Shaping a minibinder for AcpY

The target site on AcpY, from Yersinia enterocolitica, mixes greasy leucine, methionine and tryptophan side chains with charged glutamates and aspartates. The chemical problem is to cover the first group without stripping water from the second and leaving its charges unpaired.

Target sequence: MKPENSQECWLKSELTQIRAYAGATQHWDMQSRLIVDLHLDSLEMLELVSSVEKHTEQPLQDEIWMKWYRVQDVLDYLEEITH

Starting binder, 72 residues: SEMRAVIAFLRRILIEFARENRGGNLTVESLRDFFNEMVKDVSDDELVARAQEIIDEYPDKVLSIAEKMLNQ

Modelled complex:
Amino acid sequence: MKPENSQECWLKSELTQIRAYAGATQHWDMQSRLIVDLHLDSLEMLELVSSVEKHTEQPLQDEIWMKWYRVQDVLDYLEEITH
Amino acid sequence: SEMRAVIAFLRRILIEFARENRGGNLTVESLRDFFNEMVKDVSDDELVARAQEIIDEYPDKVLSIAEKMLNQ
Repeated sequence: MKPENSQECWLKSELTQIRAYAGATQHWDMQSRLIVDLHLDSLEMLELVSSVEKHTEQPLQDEIWMKWYRVQDVLDYLEEITH
Repeated sequence: SEMRAVIAFLRRILIEFARENRGGNLTVESLRDFFNEMVKDVSDDELVARAQEIIDEYPDKVLSIAEKMLNQ
């Protein structure tokens, strides 16, 4: 059984807020694909990338976020950088 | 993939915009002026046009994203 961690809670909240601005309310999970399933557009992806960088207080290199495909990829980054 | 290139391009410009305006008030007018200056030498006209479209359609949202960068 996986305990909920603070990075997962933050990411769920942030993605919910980003998607709510565009009126998106469909359910998703960590396996959802950022573009294909969540339908994030360019502005929403930019917002996510910028929010992650602000949250971690670490420079976020383009070659890292450009490979993000599923929500889980973002979580994996957050857990790696915040150890 | 081309979507991500546009995002990366615009993001780098916004990072520099925030850094050049540290301690000041960011405005849509200053954002447009800064963008136009930064892209003068960029030969990829499609990349510039796509980034410009994002600014034109959602200028206040783009500005709010740049405001997050002020303390980066």

The binder meets AcpY mainly through helices 1 and 4. Each mutant is made from, and compared with, the best design so far, called the baseline. All structures and outcomes here are computed, and none has been measured.

What happens when binder Tyr58 changes to His and Met69 to Ile? Tyr58, in a loop, rests against target Leu43, while Met69 in helix 4 grazes target Ser50.

Prediction: The mutant ranks higher and becomes the baseline. Both new residues keep the old contacts, and the backbone of binder Asn71 gains a hydrogen bond to target Lys54. Neither change can be credited alone.

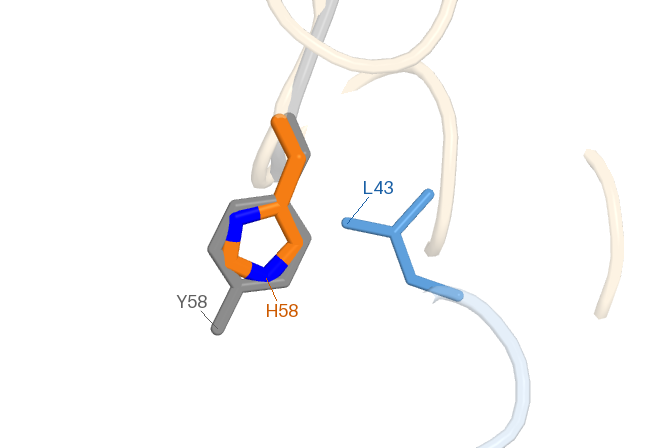
Tyr58 to His beside target Leu43, with the old side chain gray, the new one orange and target residues blue. In every panel, a dashed line is a polar contact in that particular model; a bond that most other predictions lack is treated as absent in the text.

How does the binder fare with Ala8 to Gly and Val62 to Ala? Ala8 in helix 1 lies against target Trp65, and Val62 in helix 4 just reaches target Leu43.

Prediction: It ranks lower, so the baseline stands. Gly8 only brushes target Trp65 and Met66, and binder Lys61 shifts its salt bridge from target Glu47 to Glu44. Thinner packing and glycine's poor helix-forming tendency may both contribute.

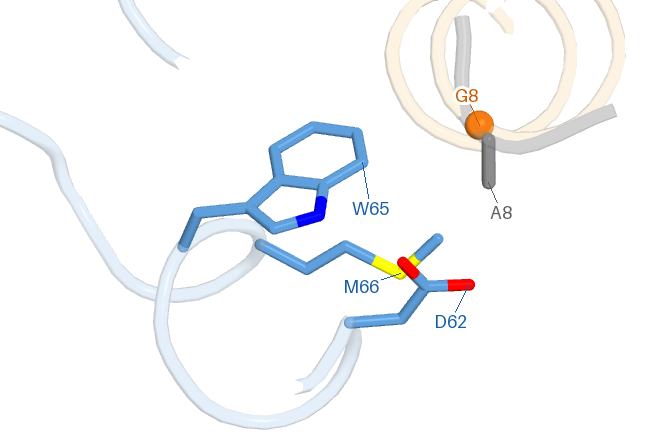
Ala8 to Gly, with target Asp62, Trp65 and Met66.

What follows from Lys61 to Asp with Gln72 to Arg? Binder Lys61 in helix 4 touches target Tyr21 and Leu43 and forms a salt bridge with Glu47. Gln72, at the binder's end, meets target Lys54.

Prediction: This pair ranks far lower and is dropped. No reliable bound arrangement emerges, so new contacts cannot be read. Repulsion between Asp61 and target Glu47 is a plausible cause.

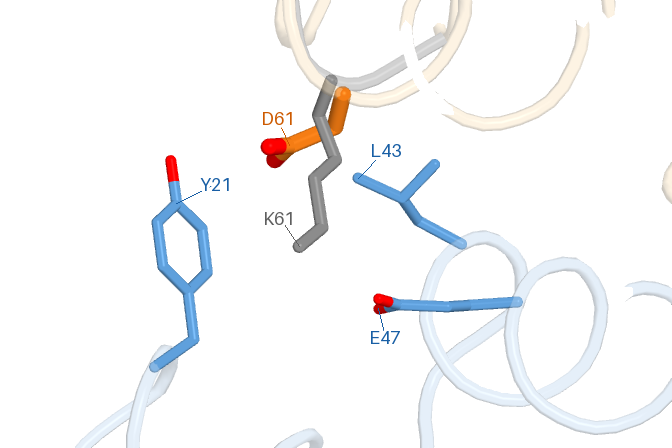
Lys61 to Asp, overlaid on the baseline pose, with target Tyr21, Leu43 and Glu47.

What about Ala8 to Leu with Lys61 to Ile? These replace the binder's small contact with target Trp65 and its charged partner for target Glu47.

Prediction: The mutant ranks far lower and is set aside. Its placement on AcpY is uncertain. Isoleucine cannot form the salt bridge and leucine may crowd the tryptophan, so either could be responsible.

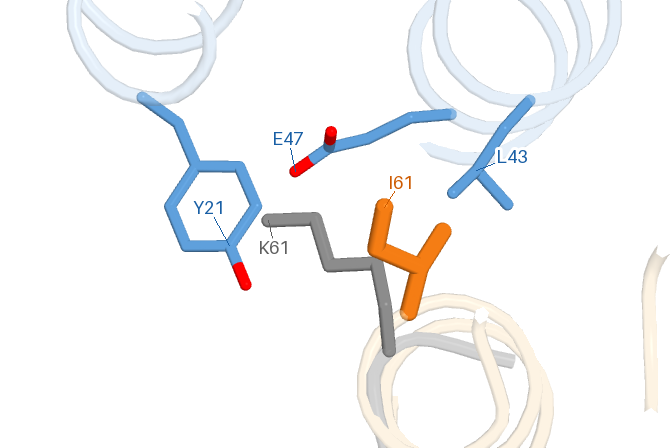
Lys61 to Ile, overlaid on the baseline pose, with target Tyr21, Leu43 and Glu47.

What if helix 4 takes Val62 to Met and Ile65 to Asp? Binder Val62 skims target Leu43, while Ile65 sits against target Leu46 and Glu47.

Prediction: The baseline stays, as this mutant ranks far lower. It cannot be placed with confidence. Asp65 would put a negative charge beside a leucine and a glutamate, probably a poor match for both.

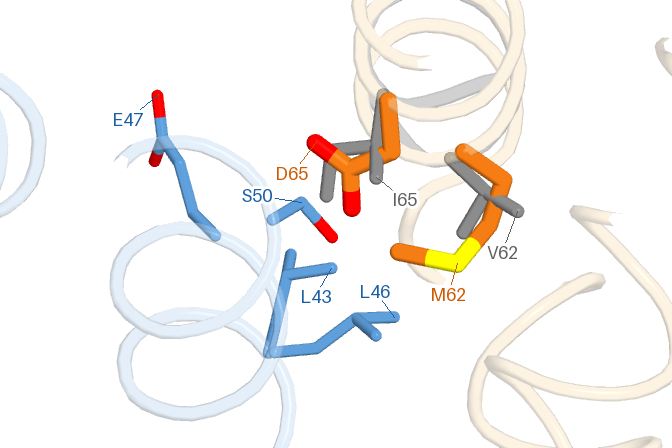
Ile65 to Asp and Val62 to Met, overlaid on the baseline pose, with target Leu43, Leu46, Glu47 and Ser50.

What does Arg4 to Met do alone? Binder Arg4 in helix 1 lies along target Trp65 and Met66 and hydrogen-bonds to the backbone of target Met66 and Trp68.

Prediction: It ranks higher and is carried forward. Met4 gives up those hydrogen bonds but touches target Met45 as well as Trp65 and Met66. A flexible nonpolar chain appears to suit this greasy patch better than a charged one.

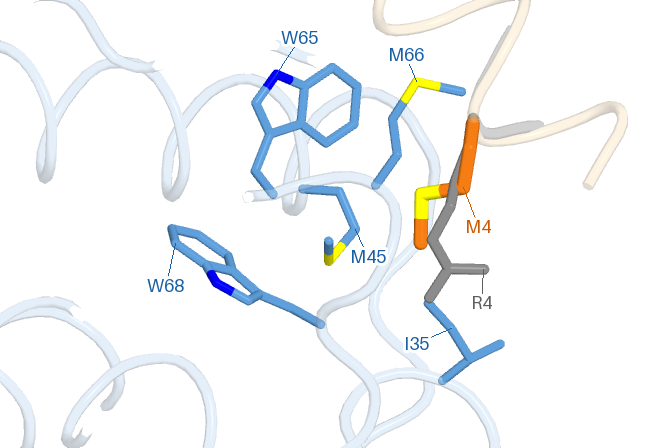
Arg4 to Met, with target Ile35, Met45, Trp65, Met66 and Trp68.

How do Lys61 to Met and Asn71 to Glu compare with the baseline? Binder Lys61 contacts target Leu43 and pairs with Glu47. Asn71, late in helix 4, hydrogen-bonds through its backbone to target Lys54.

Prediction: They rank far lower, and neither is kept. Met61 retains only the contact with target Leu43, while Glu71 forms a salt bridge with target Lys54. The new charge pair apparently cannot replace the lost one.

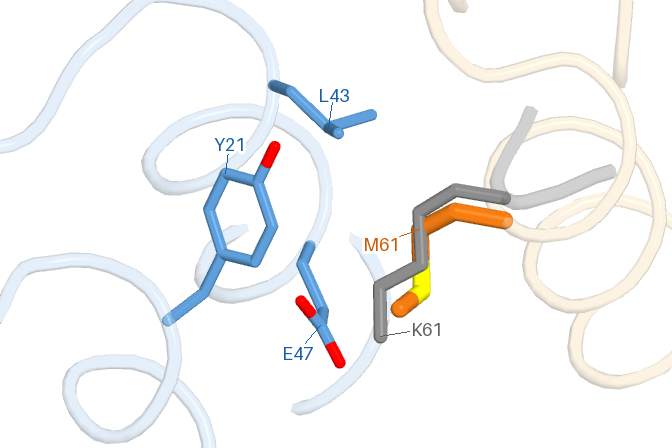
Lys61 to Met, with target Tyr21, Leu43 and Glu47.

What comes of Ala5 to Val with His58 to Phe? Binder Ala5 in helix 1 grazes target Met66, and His58 leans on target Leu43.

Prediction: The mutant ranks lower and is discarded. Both positions keep their contacts, and binder Lys68 gains a salt bridge with target Glu47. The contacts do not explain the drop.

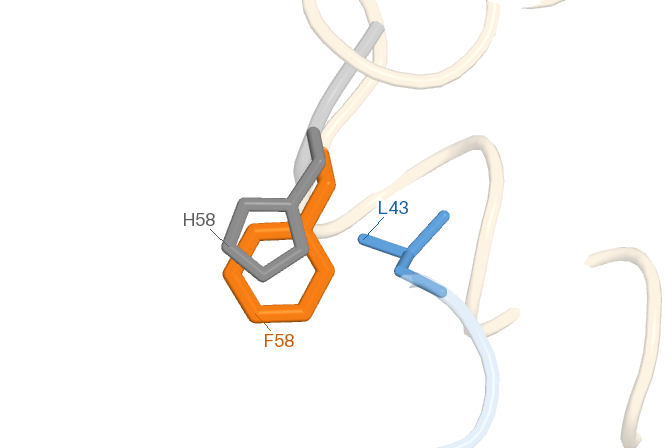
His58 to Phe beside target Leu43.

What is the effect of Arg11 to Phe with Lys68 to Ala? Binder Arg11 in helix 1 covers target Leu46 and Val49, forms salt bridges with Glu53 and Asp62, and hydrogen-bonds to the Leu60 backbone. Binder Lys68 in helix 4 hydrogen-bonds to target Ser51 and touches Lys54.

Prediction: This ranks far lower, leaving the baseline in place. Phe11 meets target Leu46, Val49, Ser50 and Glu53 without any of arginine's polar bonds, and Ala68 scarcely reaches target Lys54. Losing the arginine network is a likely cause, though it is not tested alone.

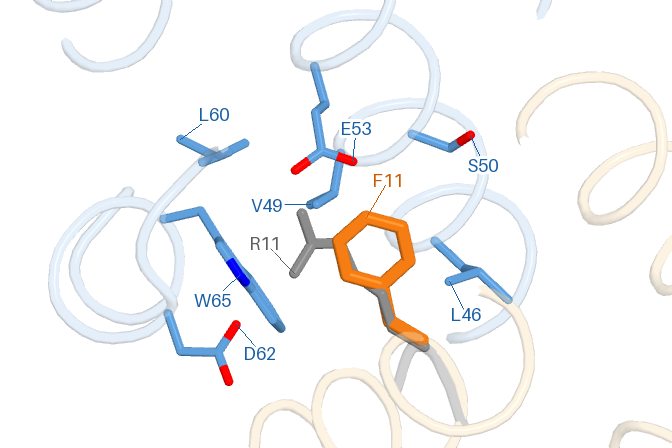
Arg11 to Phe, with target Leu46, Val49, Ser50, Glu53, Leu60, Asp62 and Trp65.

What happens with Ile15 to Lys in helix 1 and Asp41 to Pro in a binder loop? Neither original residue makes a steady contact with AcpY.

Prediction: The mutant ranks higher, and both changes join the baseline. Lys15 forms a salt bridge with target Glu53, although binder Arg12 loses its bridge to target Asp62. The new pairing may help, but so might Pro41, which has no steady target contact and could stiffen its loop.

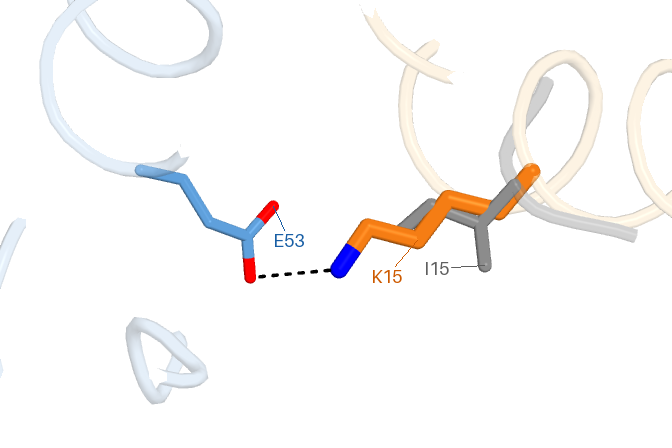
Ile15 to Lys beside target Glu53.

Where do Ile7 to Phe and Lys61 to Arg leave the binder? Ile7 in helix 1 nestles among target Ser42, Met45, Leu46 and Trp65. Lys61 lies against target Tyr21 and Leu43 and pairs with Glu47.

Prediction: It ranks far lower, so both are dropped. Phe7 loses target Leu46, and Arg61 pairs with target Asp41 instead of Glu47. Binder Met3 also loses target Asp41 and Ser42. The ring may be too bulky, and positive charge alone may not suffice at position 61.

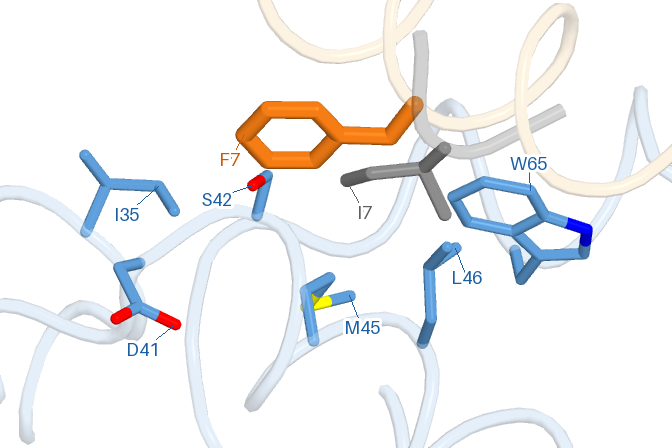
Ile7 to Phe, with target Ile35, Asp41, Ser42, Met45, Leu46 and Trp65.

How about Ile7 to Val with Lys68 to Leu? Binder Ile7 occupies the pocket just described, while Lys68 runs along target Ser50, Ser51 and Lys54, hydrogen-bonding to Ser51.

Prediction: This pair ranks higher and forms the new baseline. Both residues keep their neighbours, though Leu68 lacks the hydrogen bond, and binder Met4 regains a contact with target Met45 that had lapsed. Valine may let helix 1 settle better, or leucine may cover its patch at less cost in shed water.

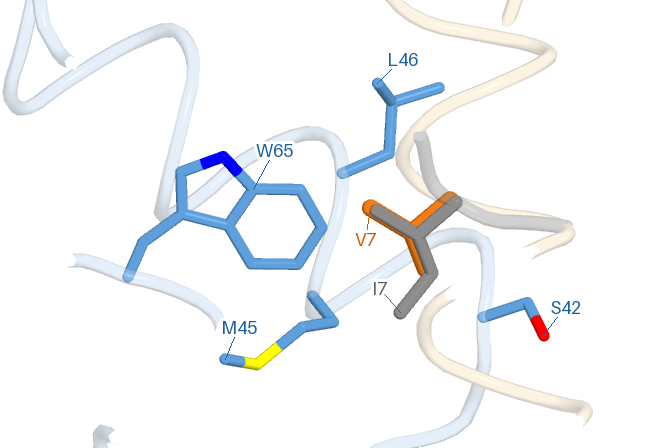
Ile7 to Val, with target Ser42, Met45, Leu46 and Trp65.

What do Leu10 to Phe and Asn71 to Gln bring? Binder Leu10 in helix 1 touches target Leu46, and the Asn71 backbone hydrogen-bonds to target Lys54.

Prediction: The mutant ranks about the same, and the baseline is retained. Phe10 still meets target Leu46, while Gln71 rests against target Lys54 without the hydrogen bond. Both positions seem to allow some variation, unless opposing effects cancel.

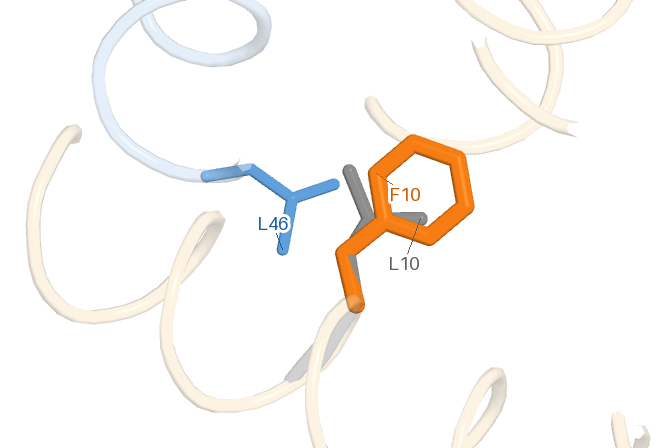
Leu10 to Phe beside target Leu46.

What if the changes are Leu10 to Met and Leu68 to Tyr? Binder Leu10 contacts target Leu46, and Leu68 spans target Ser50, Ser51 and Lys54.

Prediction: The result ranks lower and is not kept. Met10 holds on to target Leu46, but Tyr68 loses target Ser50. The ring may fit this surface less closely than leucine does.

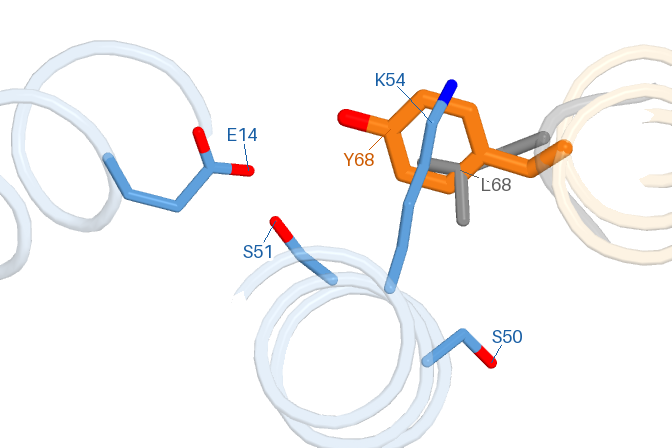
Leu68 to Tyr, with target Glu14, Ser50, Ser51 and Lys54.

How does Met4 to Leu fare by itself? Binder Met4 touches target Met45, Trp65 and Met66.

Prediction: It ranks roughly level, so Met4 stays. Leu4 keeps target Trp65 and Met66, while binder Met3 picks up target Met45. This suggests that nonpolar character matters more here than exact shape.

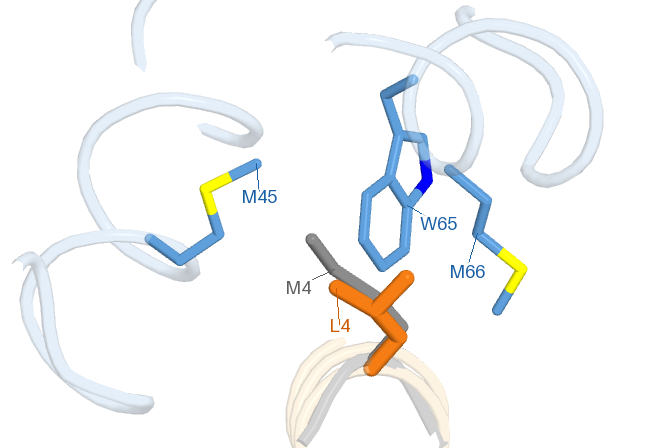
Met4 to Leu, with target Met45, Trp65 and Met66.

What follows when helix 1 takes Val6 to Gln and Val7 to Trp? Binder Val6 brushes target Ser42, and Val7 sits among target Ser42, Met45, Leu46 and Trp65.

Prediction: The mutant ranks far lower and is set aside. Gln6 has no steady contact. Trp7 trades target Leu46 and Trp65 for Ile35 and Asp41, and binder Met3 and Met4 both lose contacts. As with phenylalanine, the ring probably overfills the pocket.

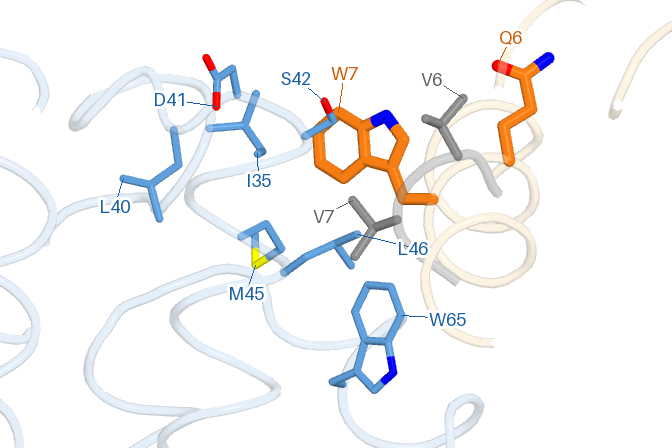
Val7 to Trp and Val6 to Gln, with target Ile35, Leu40, Asp41, Ser42, Met45, Leu46 and Trp65.

What results from Ala8 to Ile with Leu68 to Thr? Binder Ala8 lies against target Trp65, and Leu68 against target Ser50, Ser51 and Lys54.

Prediction: This mutant ranks lower, and the baseline holds. Ile8 reaches target Asp62, Trp65 and Met66, but binder Met4 loses target Met45 and Met66, and Thr68 keeps only target Lys54. Crowding at position 8 and reduced coverage at position 68 are both plausible causes.

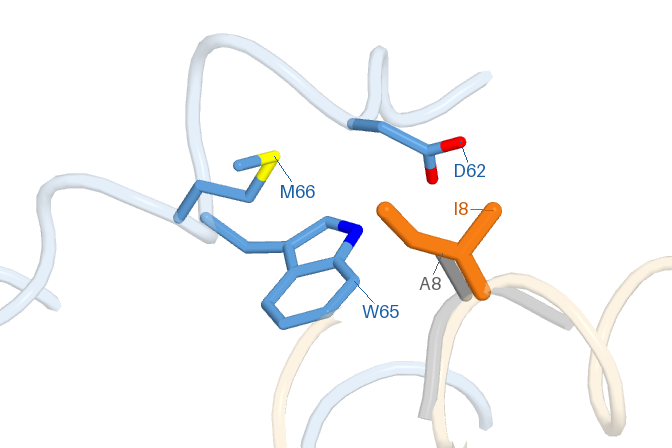
Ala8 to Ile, with target Asp62, Trp65 and Met66.

The best design overall carries Arg4 to Met, Ile7 to Val, Ile15 to Lys, Asp41 to Pro, Tyr58 to His, Lys68 to Leu and Met69 to Ile. It ranks far higher than the start, and its interface is predicted with confidence.

Final binder: SEMMAVVAFLRRILKEFARENRGGNLTVESLRDFFNEMVKPVSDDELVARAQEIIDEHPDKVLSIAELILNQ

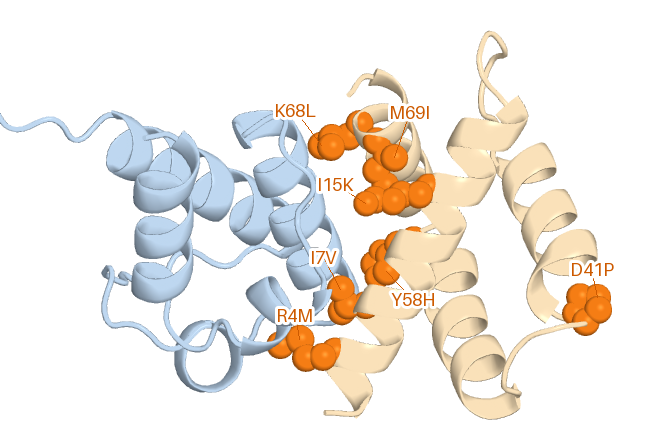
The whole final complex, with AcpY pale blue, the binder pale orange and side chains that differ from the start as orange spheres.

Against AcpY, the predictions favor a closely fitted nonpolar centre. On binder helix 1, that means methionine or leucine at position 4 beside target Trp65 and Met66, a compact branched residue such as valine at 7, and alanine at 8. Binder Leu10 and Ile65 cover target Leu46, Met3 meets target Ile35, His58 meets target Leu43, and Leu68 spans target Ser50, Ser51 and Lys54.

Around this centre, they favor positive side chains that reach the target's acids: binder Lys61 for target Glu47, Arg11 for target Glu53 and Asp62, and possibly Lys15 for target Glu53. Every mutant that replaces Lys61 ranks far lower, even with arginine. The predictions also argue against aromatic rings at binder positions 7 and 11, glycine or bulky residues at 8, aspartate at 65, and tyrosine or short side chains at 68. Only position 4 is tested alone, so the other preferences are inferences from paired changes.